A tyrosine on one of the target's helices marked the middle of the site, among charged helical residues, a neighbouring sheet and a proline-containing loop. The target was the NDUFA2/B8 subunit of NADH:ubiquinone oxidoreductase from Moesziomyces, and the binder was a nanobody. Plausible as they may seem, all structures and binding effects here were computed, not measured.

Target sequence: MSANALTRAFPKALKEVRLHLCQTGQASAGARKFLESNYKPIKQSNPDVPFLVREASGTPARAFARFERGVEKRVELDGLSSADVEKKIGELLSSSA

Starting nanobody: QVQLVESGGGLVQPGGSLRLSCVASGFLLSGDTINWFRQAPGKEREFVAGVLWGLGFTYYADSVKGRFTVSRDDAKNTVYLQMNSLKPEDTGVYYCKREAYDPARNLWGQGTQVTVSS

Backbone model:
Amino acid sequence: MSANALTRAFPKALKEVRLHLCQTGQASAGARKFLESNYKPIKQSNPDVPFLVREASGTPARAFARFERGVEKRVELDGLSSADVEKKIGELLSSSA
Amino acid sequence: QVQLVESGGGLVQPGGSLRLSCVASGFLLSGDTINWFRQAPGKEREFVAGVLWGLGFTYYADSVKGRFTVSRDDAKNTVYLQMNSLKPEDTGVYYCKREAYDPARNLWGQGTQVTVSS
């Protein structure tokens, strides 16, 4: 739940993370704030795990995690605060519910 | 052929400047993130700088903040790392890395050596 969960090495089973959002819309403001604060520590701690950001007008904020053997999980982030986005993404990446 | 090629490294005195280039071939830089990393001998590769271009967020490692600047020239399909006030601690091989939505196209460049020594 803390920023420390995102600054640690991700599980080896995690192969990539994708984040979709709108570059300007209010419903993505929390996801944008999350990226502003957390992208650097994520890349510092996990340089080899792709963390892919895609912006498109009107896109609801969502994150996807792809794990080994093609397992993919998704979380909805639209309308959430940056703190709630951080919590949801931390839960997504931990591989435990 | 899809590739990233770094250039602009070399030997420079402390306090000097270099500009590194990362030229993309076989794809346009639009939408993709290009990050800079470096690796000193015997150390793990570390994040130096990156930009989320669509959002306008820039990131620098604390050790280089205020001294290094990332920029992009779309007409040349090139990302630059301007390195000022260089210190011996900045010595290492500098790499650019593409993070693309197609996992088969996630690429590291070959690296360019930067040596800061009097």
């Amino acid at each position: 739940m803390s920023a420390n969960a995102l600054t640690r090495a991700f599980p080896k089973a995690l192969k990539e993370v994708r984040l979709h959002l709108c570059q300007t819309g209010q419903a993505s403001a929390g996801a944008r704030k999350f990226l502003e604060s957390n992208y650097k520590p994520i890349k510092q701690s996990n340089p080899d795990v792709p963390f892919l950001v895609r912006e498109a007008s009107g896109t609801p904020a969502r994150a996807f995690a792809r794990f080994e053997r093609g397992v993919e999980k998704r979380v909805e982030l639209d309308g959430l605060s940056s703190a709630d986005v951080e919590k949801k993404i931390g839960e997504l990446l931990s591989s435990s519910a | 052929q899809v590739q990233l090629v770094e250039s602009g490294g070399g030997l420079v005195q402390p306090g000097g400047s270099l500009r590194l280039s990362c030229v993309a071939s076989g794809f346009l830089l639009s939408g993709d993130t290009i990050n800079w990393f470096r690796q000193a001998p015997g150390k793990e590769r570390e994040f130096v700088a990156g930009v989320l271009w669509g959002l306008g967020f820039t990131y620098y490692a604390d050790s280089v903040k205020g001294r290094f600047t990332v920029s992009r020239d779309d007409a040349k399909n090139t990302v630059y790392l301007q390195m000022n006030s260089l210190k011996p601690e900045d010595t290492g091989v500098y790499y650019c890395k593409r993070e693309a939505y197609d996992p088969a196209r996630n690429l590291w460049g070959q690296g360019t050596q930067v040596t800061v020594s009097s």

Numbering ran sequentially along each chain, without an antibody scheme. Each candidate was made from the template, the best design so far, and its changes were carried forward only if it surpassed that template.

## Candidate 1

My read on Gly31Lys, Gly54Val and Leu55Ile was a probable loss in predicted affinity. In CDR2, Leu55 had rested against the target's Gln23, Arg32 and Glu55, with Gly54 at the fringe, while Gly31 in CDR1 had no lasting contact. The candidate could not be placed reliably, so its new contacts were unknown. Side chains that branch near the backbone may have cramped CDR2.

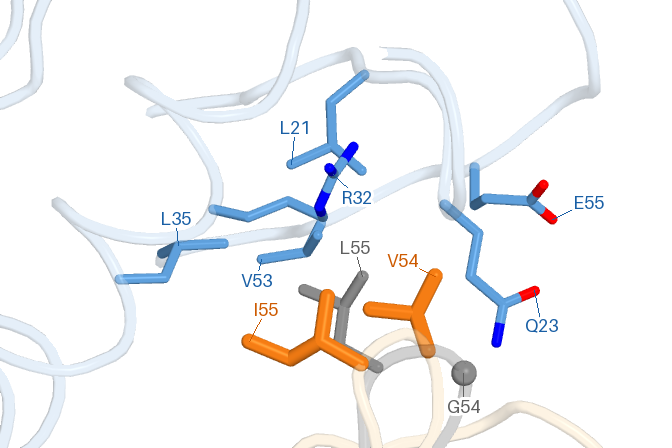
Leu55Ile and Gly54Val near the target's Gln23, Arg32 and Glu55, with old side chains gray, new ones orange and target residues blue. In every panel, a dashed line is a polar contact in that particular model; only those that persist from model to model count as bonds in the text.

## Candidate 2

Where Asn35Tyr and Phe57Tyr were made, predicted affinity fell sharply. Asn35 in CDR1 had hydrogen-bonded to the central tyrosine, the target's Tyr39, and Phe57 in CDR2 had covered the target's helical Arg32, Leu35 and Glu36. No dependable complex emerged. A bulky ring probably could not reproduce the short amide's bond, although the added hydroxyl at 57 might also have hurt.

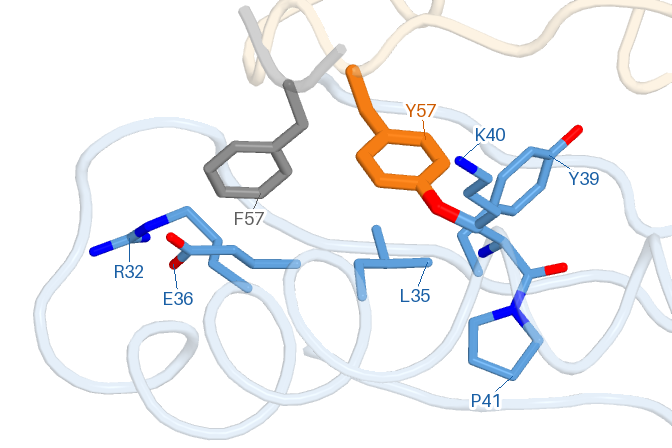
Phe57Tyr beside the target's Arg32, Leu35 and Glu36.

## Candidate 3

The Phe57Tyr and Tyr59Met variant was expected to bind far less avidly than the template. Tyr59 in CDR2 had hydrogen-bonded to the backbone of the target's Leu35 while lying against Glu36, Tyr39 and Lys40. Methionine has neither hydroxyl nor ring, which could explain the uncertain placement, but Phe57Tyr was again a suspect.

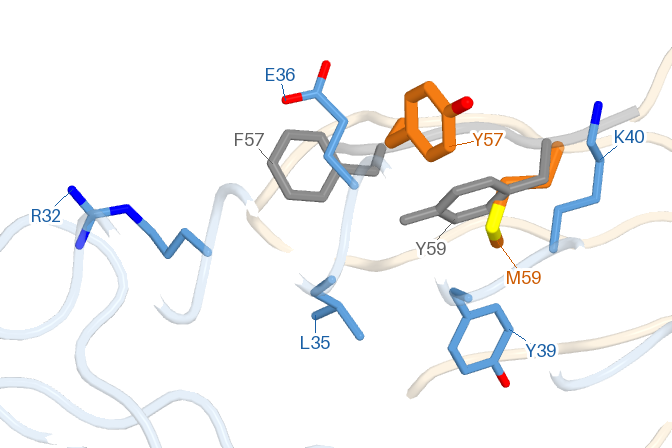
Tyr59Met and Phe57Tyr along the target's Leu35, Glu36, Tyr39 and Lys40.

## Candidate 4

In the model, the Phe57Gln and Tyr101Val variant engaged the target much less strongly than the template did. It gave up both the ring on the helix and Tyr101 of CDR3, which had lain across the target's strand residues Arg18, Leu52 and Arg54. Flat rings suit arginine side chains, and losing them perhaps left the binder without a settled position.

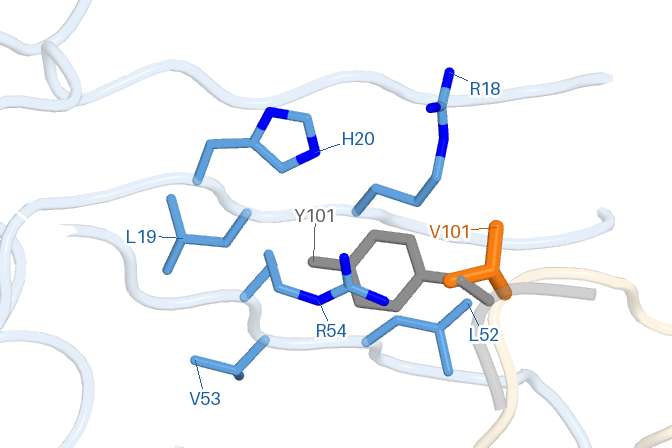
Tyr101Val, overlaid on the template's pose, near the target's Arg18, Leu52 and Arg54.

## Candidate 5

For Gly31Asp, Leu52Phe and Asn106Asp, the prediction was a large loss in affinity. The binder's Leu52 in CDR2 had nestled among the target's Leu35, Tyr39 and Val53, whereas Asn106 in CDR3 only grazed the target's Pro50 and Leu52. The resulting complex was unreliable. Phenylalanine may have overfilled the hydrophobic patch, though the new acids could not be excluded.

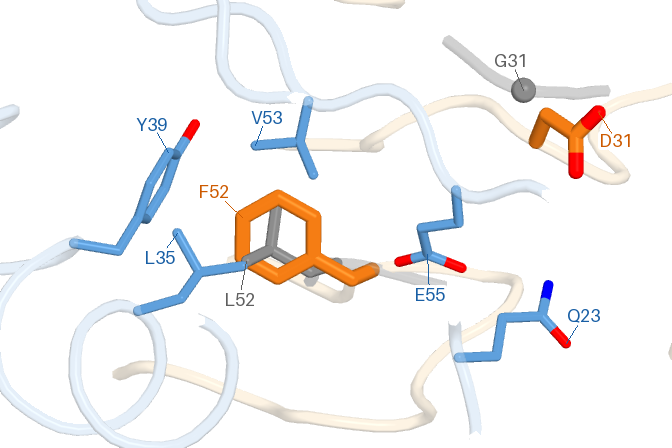
Leu52Phe and Gly31Asp with the target's Leu35, Tyr39, Val53 and Glu55.

## Candidate 6

With Leu55Phe and Ala100Leu, computed affinity dropped steeply. Both changes added bulk, one beside the target's Gln23, Arg32 and Glu55, the other where Ala100 of CDR3 had brushed the target's Leu52. No trustworthy arrangement was found, suggesting that at least one side chain fitted poorly.

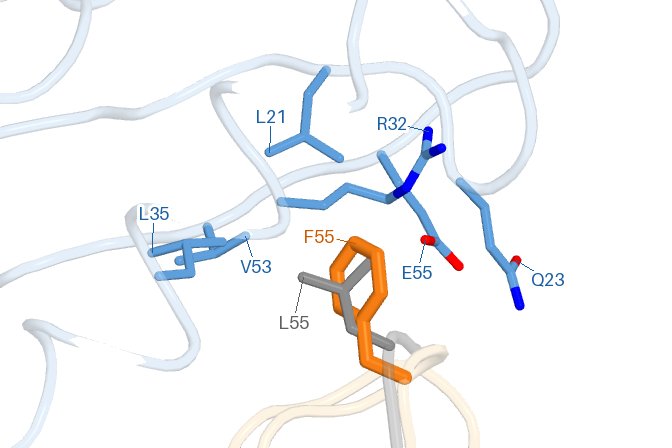
Leu55Phe facing the target's Gln23, Arg32 and Glu55.

## Candidate 7

The Thr33Phe, Glu99Asp and Tyr101Asp variant was predicted to bind much more weakly than the template. Glu99 in CDR3 had formed a salt bridge with the target's Lys43 and a hydrogen bond to the backbone of Phe51. Aspartate keeps the charge but may have been too short to reach both. The candidate, whose placement was unresolved, also lost the ring at 101 and enlarged CDR1's Thr33, which had skimmed the target's Tyr39.

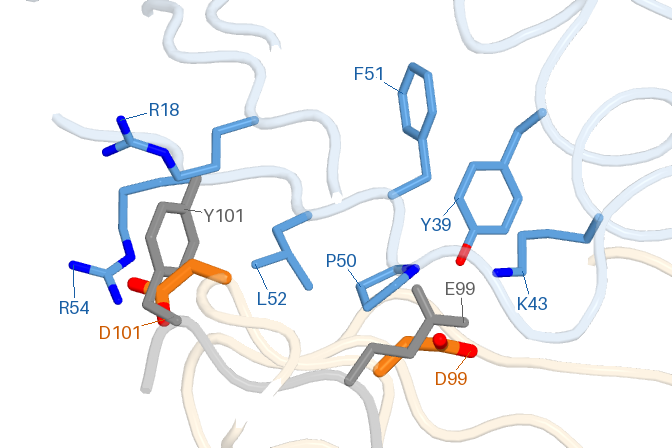
Tyr101Asp and Glu99Asp, overlaid on the template's pose, near the target's Arg18, Lys43, Phe51 and Arg54.

## Candidate 8

The Asn35Phe and Tyr59Trp variant held the target far less firmly in the prediction. The original residues had hydrogen-bonded to the target's Tyr39 and the backbone of Leu35, respectively. Phenylalanine offers no polar group, and tryptophan places its donor differently, so both bonds were plausibly lost. No credible complex was available to check.

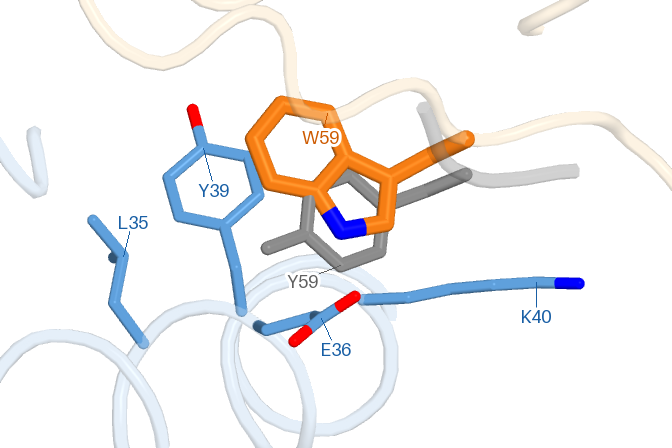
Tyr59Trp beside the target's Leu35, Glu36, Tyr39 and Lys40.

## Candidate 9

I read Asn35Lys, Phe57Pro and Pro103Tyr as a probable large loss in computed affinity. Pro103 in CDR3 had only brushed the target's Glu16 and Arg66, so the other changes were likelier causes. Lysine replaced the compact partner of the target's Tyr39, and proline removed the ring from the helix while restricting the CDR2 backbone. The binding geometry remained undetermined.

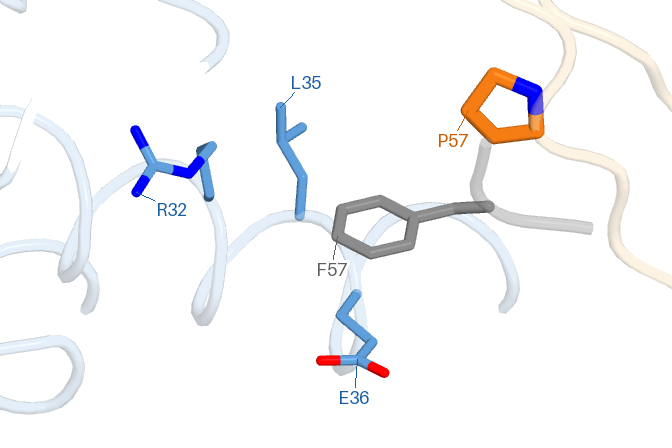
Phe57Pro, overlaid on the template's pose, by the target's Arg32, Leu35 and Glu36.

## Candidate 10

Where Tyr101Trp and Ala104Gly were made, predicted affinity climbed. Tryptophan kept the tyrosine's contacts with the target's Arg18, Leu52 and Arg54 and extended them to His20 and Val53. Its broader ring seemed to suit the sheet. Position 104 in CDR3 had no persistent contact before or after, but glycine could have helped by relaxing the loop. This candidate became the template.

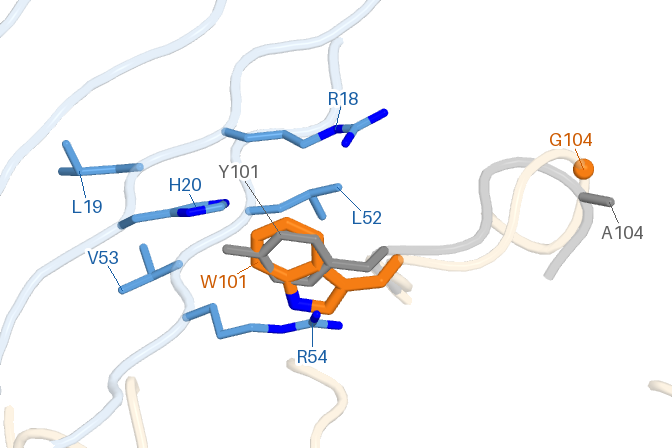
Tyr101Trp and Ala104Gly, with the target's Arg18, His20, Leu52, Val53 and Arg54.

## Candidate 11

The Gly54Pro, Leu55Val and Tyr59Leu variant was expected to bind far less avidly than the new template. Proline stiffened CDR2, valine shortened its reach toward the target's Arg32, and leucine could not hydrogen-bond to the backbone of the target's Leu35. Any of these might explain why no convincing fit appeared.

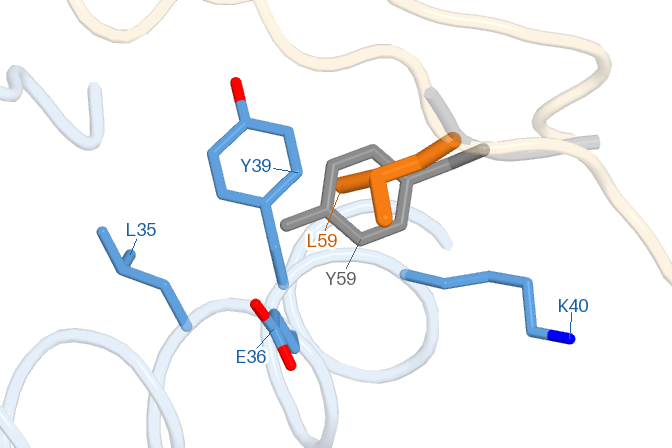
Tyr59Leu against the target's Leu35, Glu36, Tyr39 and Lys40.

## Candidate 12

The Leu52Asp and Leu55Gly variant engaged the modelled target much less strongly than the template did. One change put a charge where leucine had met the target's Leu35, Tyr39 and Val53, and the other deleted the neighbouring leucine's side chain. Burying an acid among hydrophobic groups is costly, and CDR2 probably lost its hold, though the complex was too uncertain to show it.

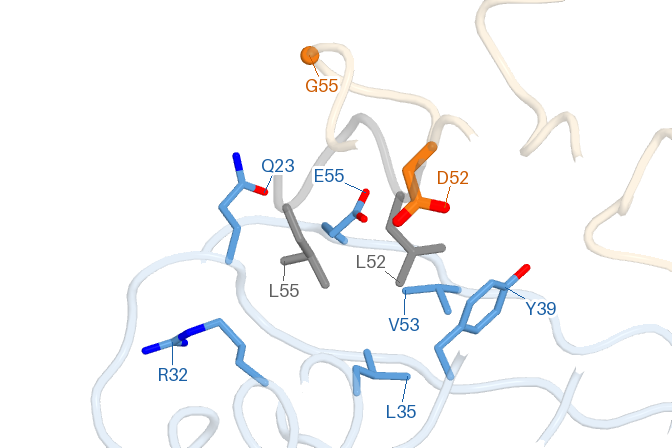
Leu52Asp and Leu55Gly, overlaid on the template's pose, near the target's Arg32, Leu35, Tyr39 and Val53.

## Candidate 13

My read on Trp101Tyr and Asn106Ser was probably no real difference in predicted affinity. The restored tyrosine only grazed the target's Leu52, and serine gave up the asparagine's contact with the target's Pro50. These losses did not explain the tie, which cautioned against crediting tryptophan alone for the earlier gain. The template was retained.

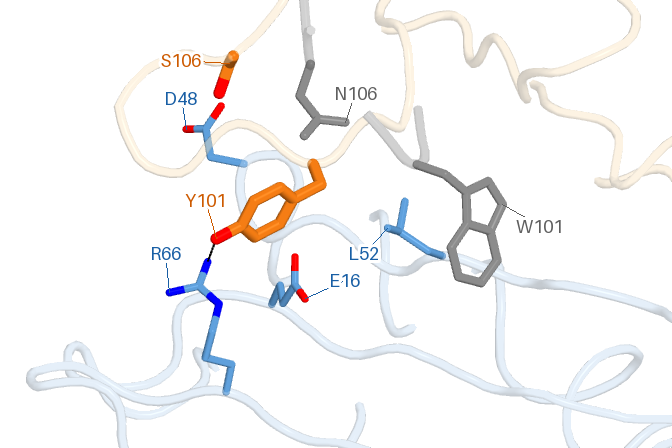
Trp101Tyr and Asn106Ser, with the old binder overlaid on the new pose, near the target's Glu16, Asp48, Leu52 and Arg66.

## Candidate 14

Where Leu52Phe and Gly54Val were combined, computed affinity plunged, and placement was again doubtful. Phenylalanine enlarged the residue facing the target's Leu35, Tyr39 and Val53, while valine added bulk near Gln23 and Glu55. Each had appeared in an earlier setback, so crowding in CDR2 was plausible but could not be pinned on either.

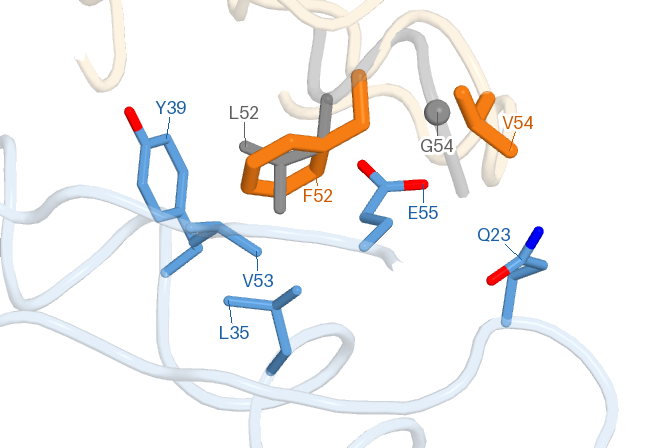
Leu52Phe and Gly54Val by the target's Gln23, Leu35, Tyr39, Val53 and Glu55.

## Candidate 15

The Ser30Gly, Thr33Pro and Lys97Leu variant was predicted to bind far more avidly than the template. Lys97, at the base of CDR3, had sat close to the target's Lys43, positive against positive. Leucine removed that pairing and lightly touched Lys43 and Pro47. In CDR1, Pro33 settled against the target's Val53, while position 30 stayed out of contact.

Elsewhere, the binder's Glu99 gained a hydrogen bond to the target's Tyr39 and contact with Phe51, and its Asn106 bonded to the backbone of the target's Pro47. Framework Trp108 lost a hydrogen bond to the target's Asp48. Relieved repulsion and closer packing were reasonable explanations, but no change was isolated. All three entered the template.

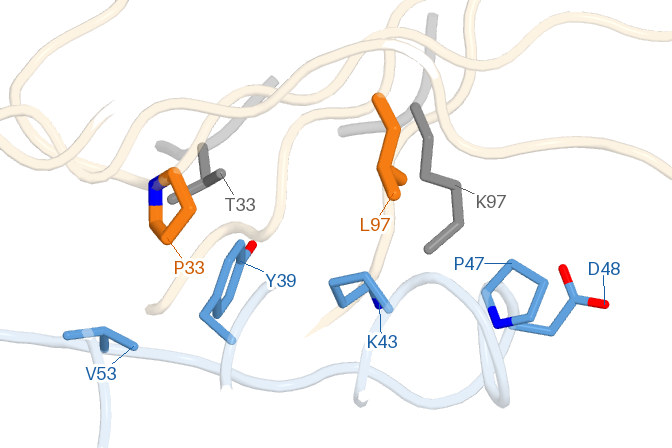
Lys97Leu and Thr33Pro with the target's Tyr39, Lys43, Pro47 and Val53.

## Candidate 16

In the model, the Gly31Asp and Asn106Ser variant engaged the target more strongly than the template did. Yet Asp31 approached the like-charged Glu55 of the target, and Ser106 lost the bond to the target's Pro47 and most contact with Pro50. The binder's Glu99 now leaned on Pro50, but the contacts did not readily explain the gain. Both changes were carried forward.

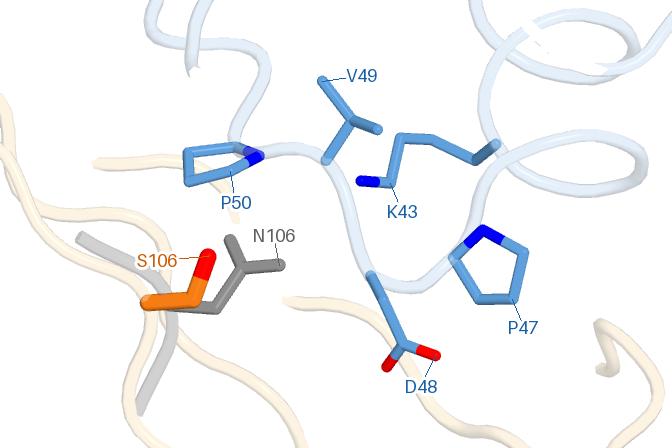
Asn106Ser beside the target's Pro47, Asp48 and Pro50.

## Candidate 17

For Leu52Val and Leu55Gly, the forecast was a large loss in affinity. Valine stayed hydrophobic but had less reach toward the target's Leu35, Tyr39 and Val53, and glycine offered no side chain to Gln23, Arg32 and Glu55. With no secure placement to inspect, lost packing was only the likely cause.

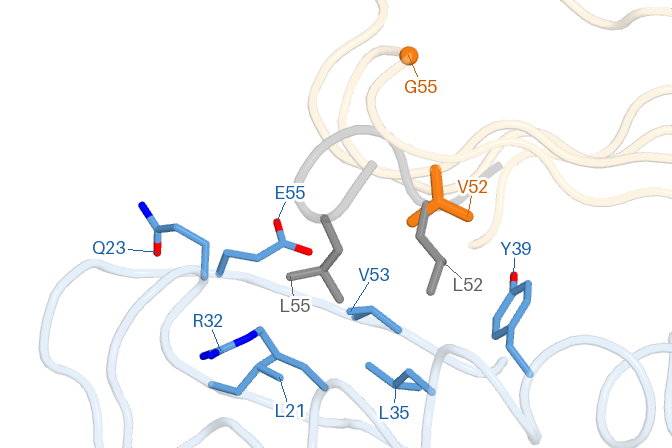
Leu55Gly and Leu52Val, overlaid on the template's pose, near the target's Arg32, Leu35, Tyr39 and Val53.

## What the predictions favored

Candidate 16 was the best overall, with a confidently modelled interface and predicted binding far above the start. It carried Ser30Gly, Gly31Asp, Thr33Pro, Lys97Leu, Tyr101Trp, Ala104Gly and Asn106Ser.

Final nanobody: QVQLVESGGGLVQPGGSLRLSCVASGFLLGDDPINWFRQAPGKEREFVAGVLWGLGFTYYADSVKGRFTVSRDDAKNTVYLQMNSLKPEDTGVYYCLREAWDPGRSLWGQGTQVTVSS

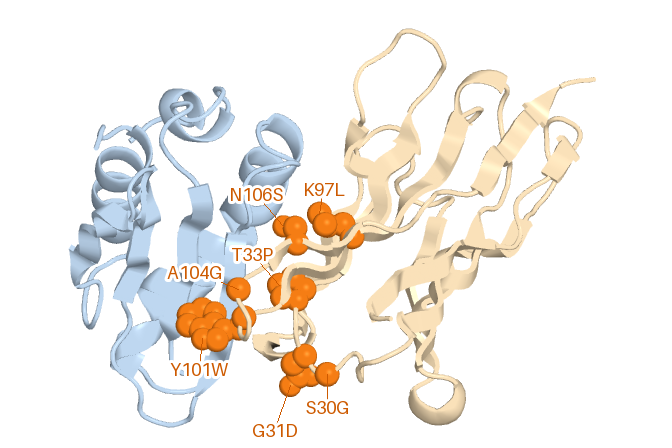
The whole final complex, with the target pale blue, the binder pale orange and side chains that differ from the start as orange spheres.

Around the target's Tyr39, the predictions favored keeping the binder's compact, polar Asn35, its medium-sized hydrophobic Leu52 and Leu55, flexible Gly54, aromatic Phe57 and hydrogen-bonding Tyr59. In the framework, Phe37 and Phe47 covered the stretch from the target's Lys40 to Pro47, and Asp62 paired with Lys40, though none of these was varied.

Near the target's Lys43, the models preferred a long acid at binder position 99 and a neutral residue at 97. Proline at 33 accompanied the largest gain, and the target's sheet appeared to suit a broad aromatic at 101. Because changes always came in groups, these preferences remained inferences. The predictions argued against resizing the CDR2 leucines, replacing the helix-facing rings, enlarging Asn35 or placing a positive charge beside the target's Lys43.